User: The target is the HicB-like antitoxin of toxin-antitoxin system domain-containing protein.

Target sequence: MKITAVVKKGEKQYVALCPELDVVSQGYTVKEAVANLKEACELYLEDEDAEIPAATAVIKTLEIPFNYVKTACAVGA

Starting minibinder: SLNSAEAYNEYVRILIKEPFDGGKKPKLMRFNFGKDDKPKLAALIRIAKLYGYEVIVVYPDGKKETIKSADEVDFSKNPKIYAKLKKQ

Predicted starting complex, target first:
Amino acid sequence: MKITAVVKKGEKQYVALCPELDVVSQGYTVKEAVANLKEACELYLEDEDAEIPAATAVIKTLEIPFNYVKTACAVGA
Amino acid sequence: SLNSAEAYNEYVRILIKEPFDGGKKPKLMRFNFGKDDKPKLAALIRIAKLYGYEVIVVYPDGKKETIKSADEVDFSKNPKIYAKLKKQ
């Protein structure tokens, strides 16, 4: 079974999400967060009530406008 | 000492309300707790109850236990700590 890991840096640890299963983990490194996520997903799937999605997640990266000046100090050089 | 409001905000912000999934409740969360994190585990157990989670400890020998108190965890046995969303 293939699953997706999406990783984001939290304040002190990385947070990893499996969007197919709605399982989350943390770790002080990306590798640790992903390894912990795999173990957590395996534990979740042992549950007889686990809902198994048929489709894998689709990952997209989007570029959007962000006006840094609006959200930060507008006083430049 | 442990500040319950701070522990609550940390777990809610990082794992439940961070924008990974628009504040969607995860079905299972794995926490990276060691023996020095016992106060955070106690806070987790209180918060988990409020949000419909049960806290589960898994040991390397495969034993799994649902816990109601941080004192139930044997940190000398390398426990792995999870919060599992209960079915409604």
């Amino acid at each position: 079974m293939k699953i997706t890991a999406v990783v984001k840096k939290g304040e002190k640890q990385y947070v990893a999400l499996c969007p197919e299963l709605d399982v989350v983990s943390q770790g002080y490194t990306v590798k640790e967060a992903v390894a912990n996520l795999k173990e957590a997903c395996e534990l979740y799937l042992e549950d007889e009530d686990a809902e198994i999605p048929a489709a894998t997640a689709v990952i997209k990266t989007l570029e959007i406008p962000f006006n840094y000046v609006k959200t930060a100090c507008a006083v430049g050089a | 000492s442990l500040n319950s409001a701070e522990a609550y905000n940390e777990y809610v912000r990082i794992l439940i309300k961070e924008p990974f999934d628009g504040g969607k409740k995860p079905k299972l969360m794995r926490f990276n707790f060691g023996k020095d994190d016992k106060p955070k585990l106690a806070a987790l157990i209180r918060i988990a109850k409020l949000y419909g989670y049960e806290v589960i400890v898994v040991y390397p020998d495969g034993k799994k236990e649902t816990i109601k108190s941080a004192d139930e965890v044997d940190f000398s046995k390398n426990p792995k700590i999870y919060a599992k969303l209960k079915k409604q």

Expert: All outcomes here are predicted from computed structures of the binder with its target, and nothing is measured.

User: What does isoleucine in place of the binder's Tyr82 do?

Expert: It is expected to reduce affinity, so the starting design remains the running best. Tyr82, on strand 4, lies against the target's helix at Ala40 and Leu43. The mutant cannot be placed reliably, perhaps because isoleucine is too short to cover that patch.

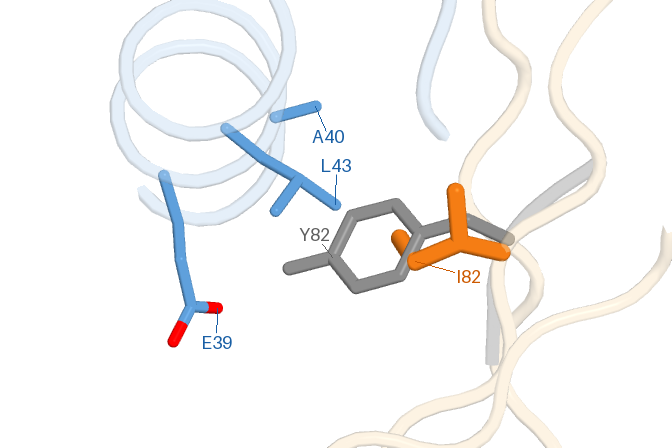
Isoleucine (orange) in place of Tyr82 (gray), with target Glu39, Ala40 and Leu43 (blue). Throughout, dashed lines are the polar contacts of just the one model drawn; the text counts only contacts that most of the models share.

User: And methionine in place of Pro19?

Expert: This is expected to enhance affinity greatly, and the mutant becomes the running best. Pro19, in helix 1, only grazes target Lys8, whereas methionine reaches target Val24 and Gln26, probably filling space that proline leaves open. Binder Tyr11 also gains target Lys12, and binder Glu18 gains contacts with target Gly10 and Glu11, while binder Leu15 loses target Val15.

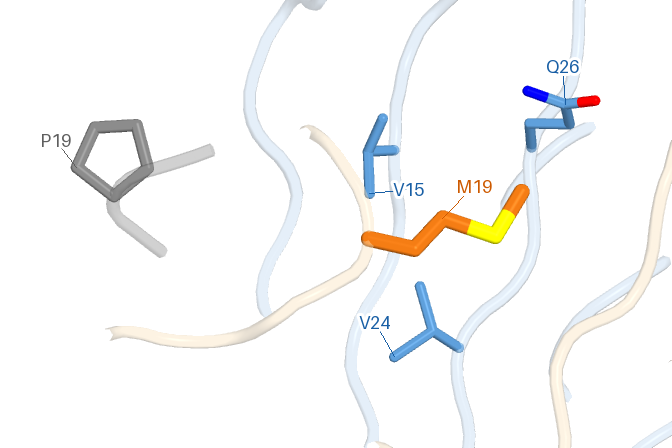
Methionine in place of Pro19, the old binder overlaid on the new pose, with target Val15, Val24 and Gln26.

User: What about valine in place of Leu28?

Expert: Predicted affinity is about unchanged, and leucine stays. From strand 1, it nestles among target Val23, Ala40, Leu43 and Tyr44. Valine keeps Val23, Tyr44 and the backbone hydrogen bond to target Val24, which apparently suffices, even though binder Val58 also loses target Leu43.

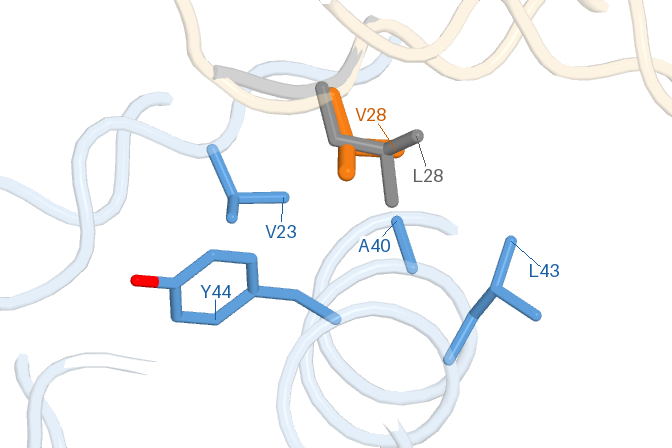
Valine in place of Leu28, with target Val23, Ala40, Leu43 and Tyr44.

User: And phenylalanine in place of Leu28?

Expert: That mutant is expected to be a much weaker binder. It meets the same target residues as leucine, so the contacts do not explain the drop. The ring may be too bulky for the pocket.

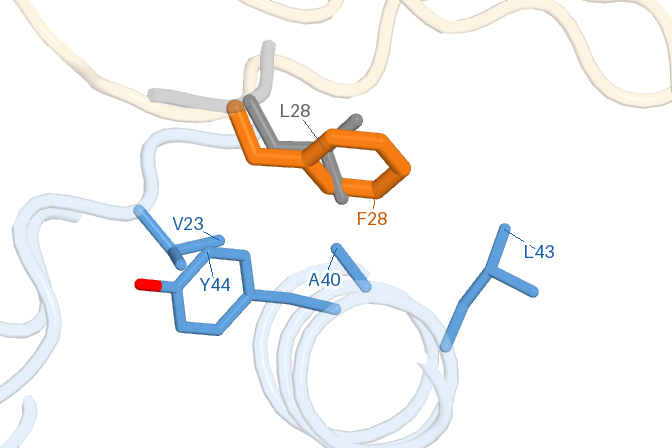
Phenylalanine in place of Leu28, with target Val23, Ala40, Leu43 and Tyr44.

User: How does histidine in place of Glu18 fare?

Expert: It is computed to be highly unfavorable. Glu18, in helix 1, rests against the target's Gly10 and Glu11 and hydrogen-bonds to the latter's backbone despite their like charges. Histidine yields no dependable complex, possibly because its ring cannot reproduce that bond.

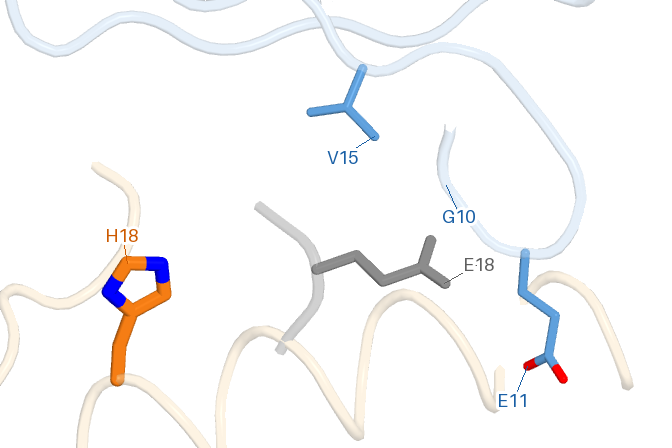
Histidine in place of Glu18, overlaid on the earlier pose, with target Gly10, Glu11 and Val15.

User: What happens with glycine in place of Arg30?

Expert: This is expected to reduce affinity sharply. Arg30, on strand 1, pairs its backbone with target Val24 and Gln26, touches Ser25, hydrogen-bonds to Asn36 and forms a salt bridge with Glu39. Glycine removes the side chain and may loosen the strand, and the mutant's placement is uncertain.

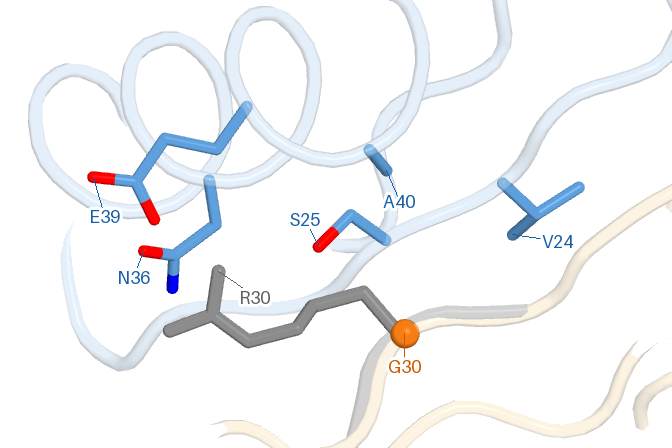
Glycine in place of Arg30, with target Ser25, Asn36 and Glu39.

User: And methionine in place of Arg30?

Expert: A much weaker binder is expected, with no trustworthy model of the complex. Methionine is long but lacks arginine's charge and hydrogen-bond donors, suggesting that length alone cannot satisfy target Asn36 and Glu39.

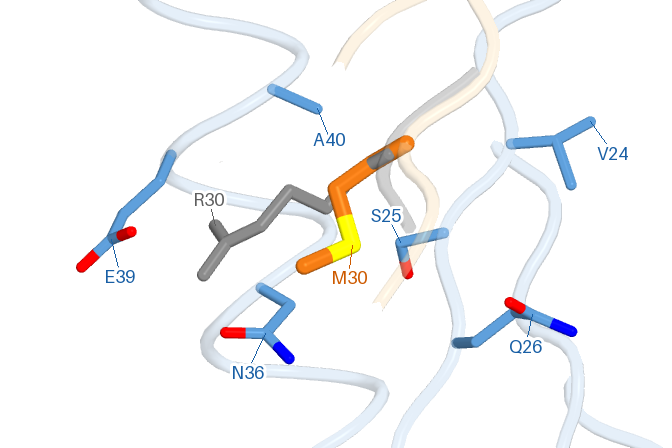
Methionine in place of Arg30, with target Ser25, Asn36 and Glu39.

User: What about aspartate in place of Glu18?

Expert: It is expected to enhance affinity and joins Met19 in the running best. Aspartate keeps the hold on target Gly10 and Glu11 and adds a hydrogen bond to the backbone of Lys12. Binder Ile14 and Leu15 gain contacts with this target loop, so the shorter side chain may draw helix 1 closer. Binder Asn32 loses its hydrogen bond to target Gln13.

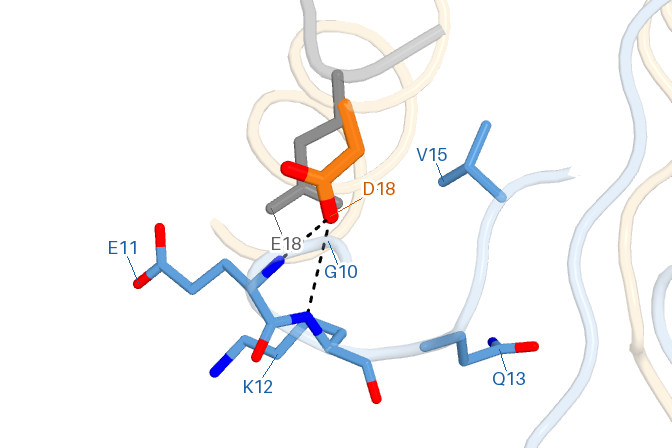
Aspartate in place of Glu18, with target Gly10, Glu11 and Lys12.

User: How about glutamate in place of Arg30 with phenylalanine in place of Asn32?

Expert: The pair is computed to be strongly unfavorable. Glu30 still bonds to the target's strand, but puts a negative charge beside target Glu39, where the salt bridge was. In the following loop, Phe32 trades a hydrogen bond to target Glu32 for contact with target Gln26 and Asn36. Binder Leu28 also loses target Leu43. Repulsion is a plausible cause, though neither edit is isolated.

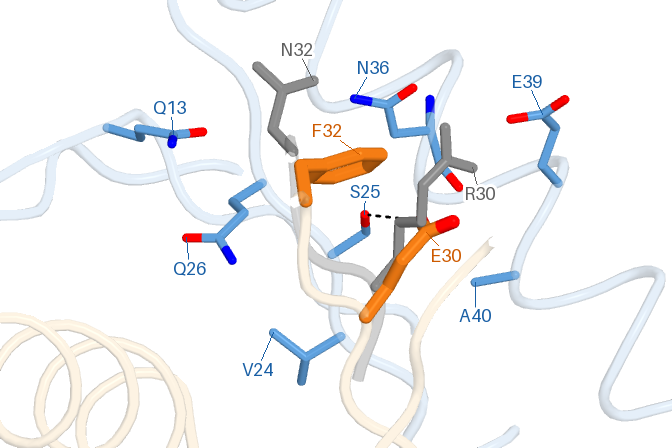
Glutamate in place of Arg30 and phenylalanine in place of Asn32, with target Gln26, Asn36 and Glu39.

User: And histidine in place of Ile14 with methionine in place of Leu15?

Expert: Together they are computed to be roughly neutral and are not kept. Both helix 1 positions lose target Lys12, but His14 hydrogen-bonds to target Glu11 and Met15 retains target Gln26, which binder Asn32 now meets too. The gains and losses may cancel.

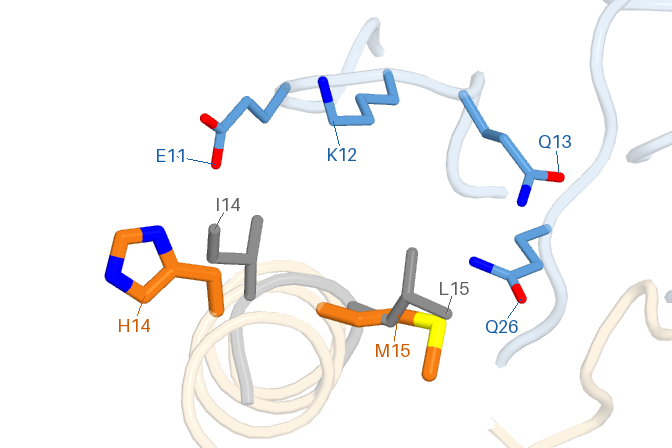
Histidine in place of Ile14 and methionine in place of Leu15, with target Glu11, Lys12 and Gln26.

User: What comes of glutamate in place of Asp18 with histidine in place of Asn32?

Expert: This mutant is expected to be a far weaker binder. Asp18 hydrogen-bonds to the backbone of target Glu11 and Lys12, and Asn32 to target Glu32, but the new complex is too uncertain to show what survives. Undoing the earlier gain at position 18 probably contributes, while histidine's share is unknown.

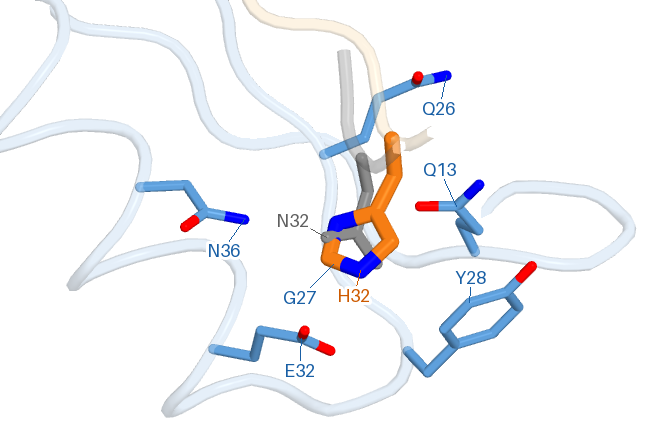
Histidine in place of Asn32, with target Gln13, Gln26 and Glu32.

User: And serine in place of Arg30?

Expert: It is computed to be very unfavorable, with no reliable placement on the target. Serine can form hydrogen bonds, but it is uncharged and probably too short to take over arginine's links to target Asn36 and Glu39.

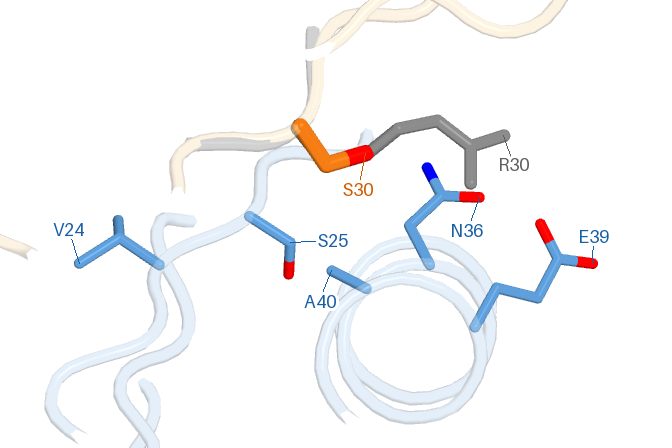
Serine in place of Arg30, with target Ser25, Asn36 and Glu39.

User: What about glycine in place of Pro26 with glutamine in place of Val58?

Expert: They are expected to reduce affinity greatly. Pro26, in a loop, sits against target Val24, and Val58, on strand 2, against target Leu43. Their replacements hardly reach those residues, and binder Leu28 loses target Val23. New polar contacts elsewhere seem not to repay the lost nonpolar ones, but each edit's share is unknown.

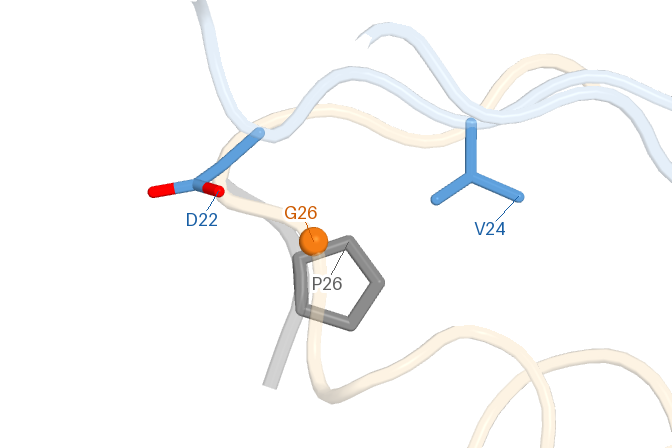
Glycine in place of Pro26, with target Asp22 and Val24.

User: How does arginine in place of Lys17 with isoleucine in place of Asp21 fare?

Expert: The mutant is expected to be a stronger binder, and both edits enter the running best. In the loop after helix 1, Ile21 exchanges a salt bridge to target Lys8 for packing against target Lys8 and Leu17. Neither lysine nor arginine at binder position 17, in helix 1, contacts the target consistently. The added nonpolar contact may explain the gain, though neither edit is tested alone.

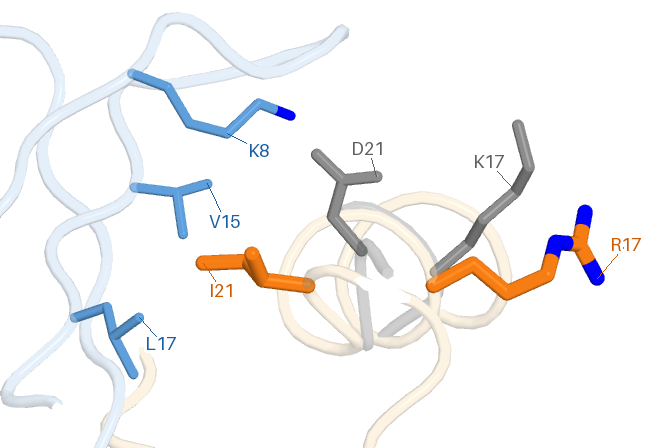
Arginine in place of Lys17 and isoleucine in place of Asp21, with target Lys8, Val15 and Leu17.

User: And leucine in place of Phe31 with tryptophan in place of Asn32?

Expert: These are expected to reduce affinity steeply. Phe31, on strand 1, only brushes target Gln26, and Asn32 hydrogen-bonds to target Glu32. Neither replacement keeps a lasting contact, and binder Arg30 loses its backbone bond to target Gln26, suggesting that the paired strands fray here.

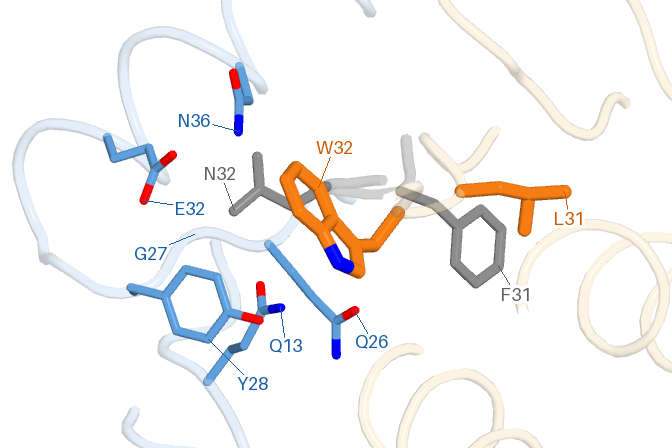
Leucine in place of Phe31 and tryptophan in place of Asn32, with target Gln26, Tyr28 and Glu32.

User: What does methionine in place of Tyr11 do?

Expert: A much weaker binder is expected. Tyr11, in helix 1, leans on target Lys12, and its flat ring may support that side chain better than flexible methionine can. The mutant's position is too doubtful to confirm this.

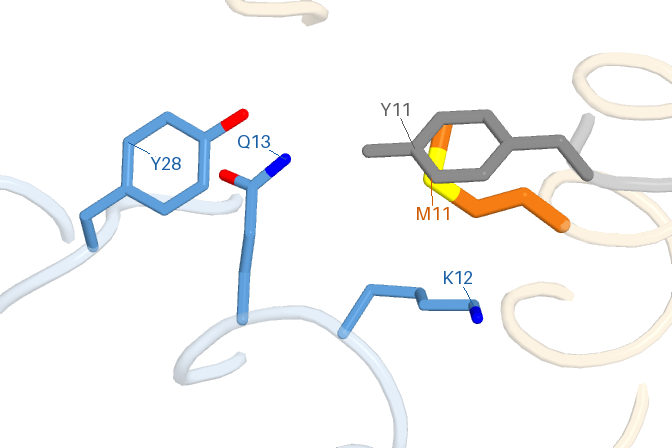
Methionine in place of Tyr11, overlaid on the earlier pose, with target Lys12, Gln13 and Tyr28.

User: And methionine in place of Asn32?

Expert: It is expected to leave affinity about the same, so asparagine stays. Methionine gives up the hydrogen bond to target Glu32, but lies against target Tyr28 and Glu32 and bonds through its backbone to target Gln13. Binder Asp18 loses its packing against target Glu11, and the changes seem to balance.

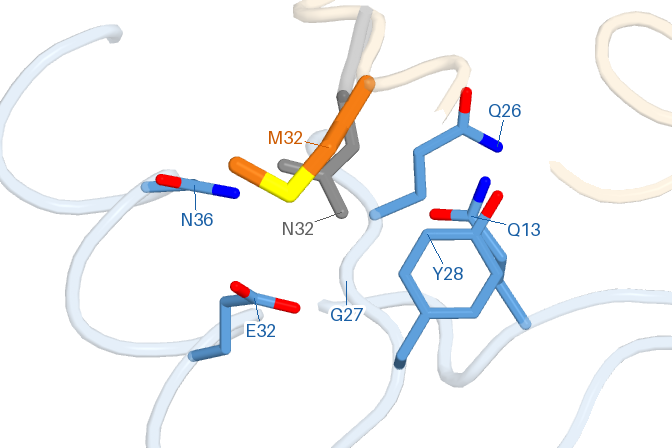
Methionine in place of Asn32, with target Gln13, Tyr28 and Glu32.

User: Which design is best overall, and what does this target want from a binder?

Expert: The best carries Arg17, Asp18, Met19 and Ile21, and is expected to be a far stronger binder than the starting design.

Final sequence: SLNSAEAYNEYVRILIRDMFIGGKKPKLMRFNFGKDDKPKLAALIRIAKLYGYEVIVVYPDGKKETIKSADEVDFSKNPKIYAKLKKQ

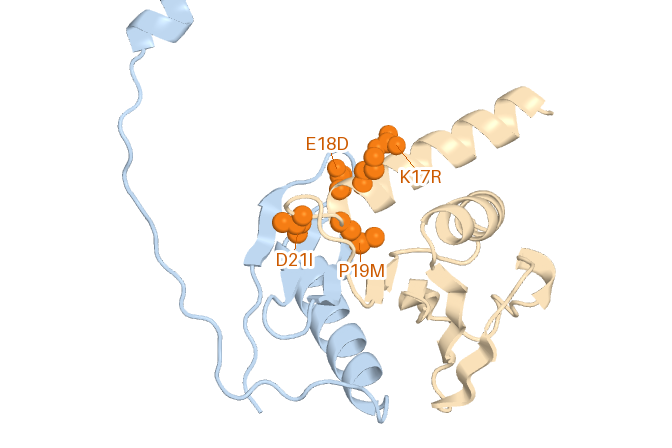
The final complex, with the target pale blue, the binder pale orange and the changed side chains as orange spheres.

The predictions favor a binder strand that pairs with the target's backbone at Val24 and Gln26. On that strand, they favor arginine at position 30, reaching target Asn36 and Glu39, and leucine or valine at position 28. Binder Tyr82 and Val58 cover the nonpolar patch around target Leu43, while Pro26 meets target Val24. Binder lysines 24, 27, 64, 80, 84 and 87 form salt bridges with acidic target residues, though no mutant tests them.

In and just after helix 1, the predictions favor tyrosine at 11 against target Lys12, a short aspartate at 18 bonding to the target loop's backbone, and methionine at 19 across target Val24 to Gln26. Nonpolar isoleucine at 21 is favored too, at least alongside Arg17. Positions 14 and 15 tolerate histidine and methionine together, and position 32 tolerates methionine.

They argue against glycine, methionine or serine at 30, and probably a negative charge there, as well as phenylalanine at 28, histidine at 18, the aliphatic replacements tried for Tyr11 and Tyr82, and combined edits that strip nonpolar contacts or disturb the strand pairing.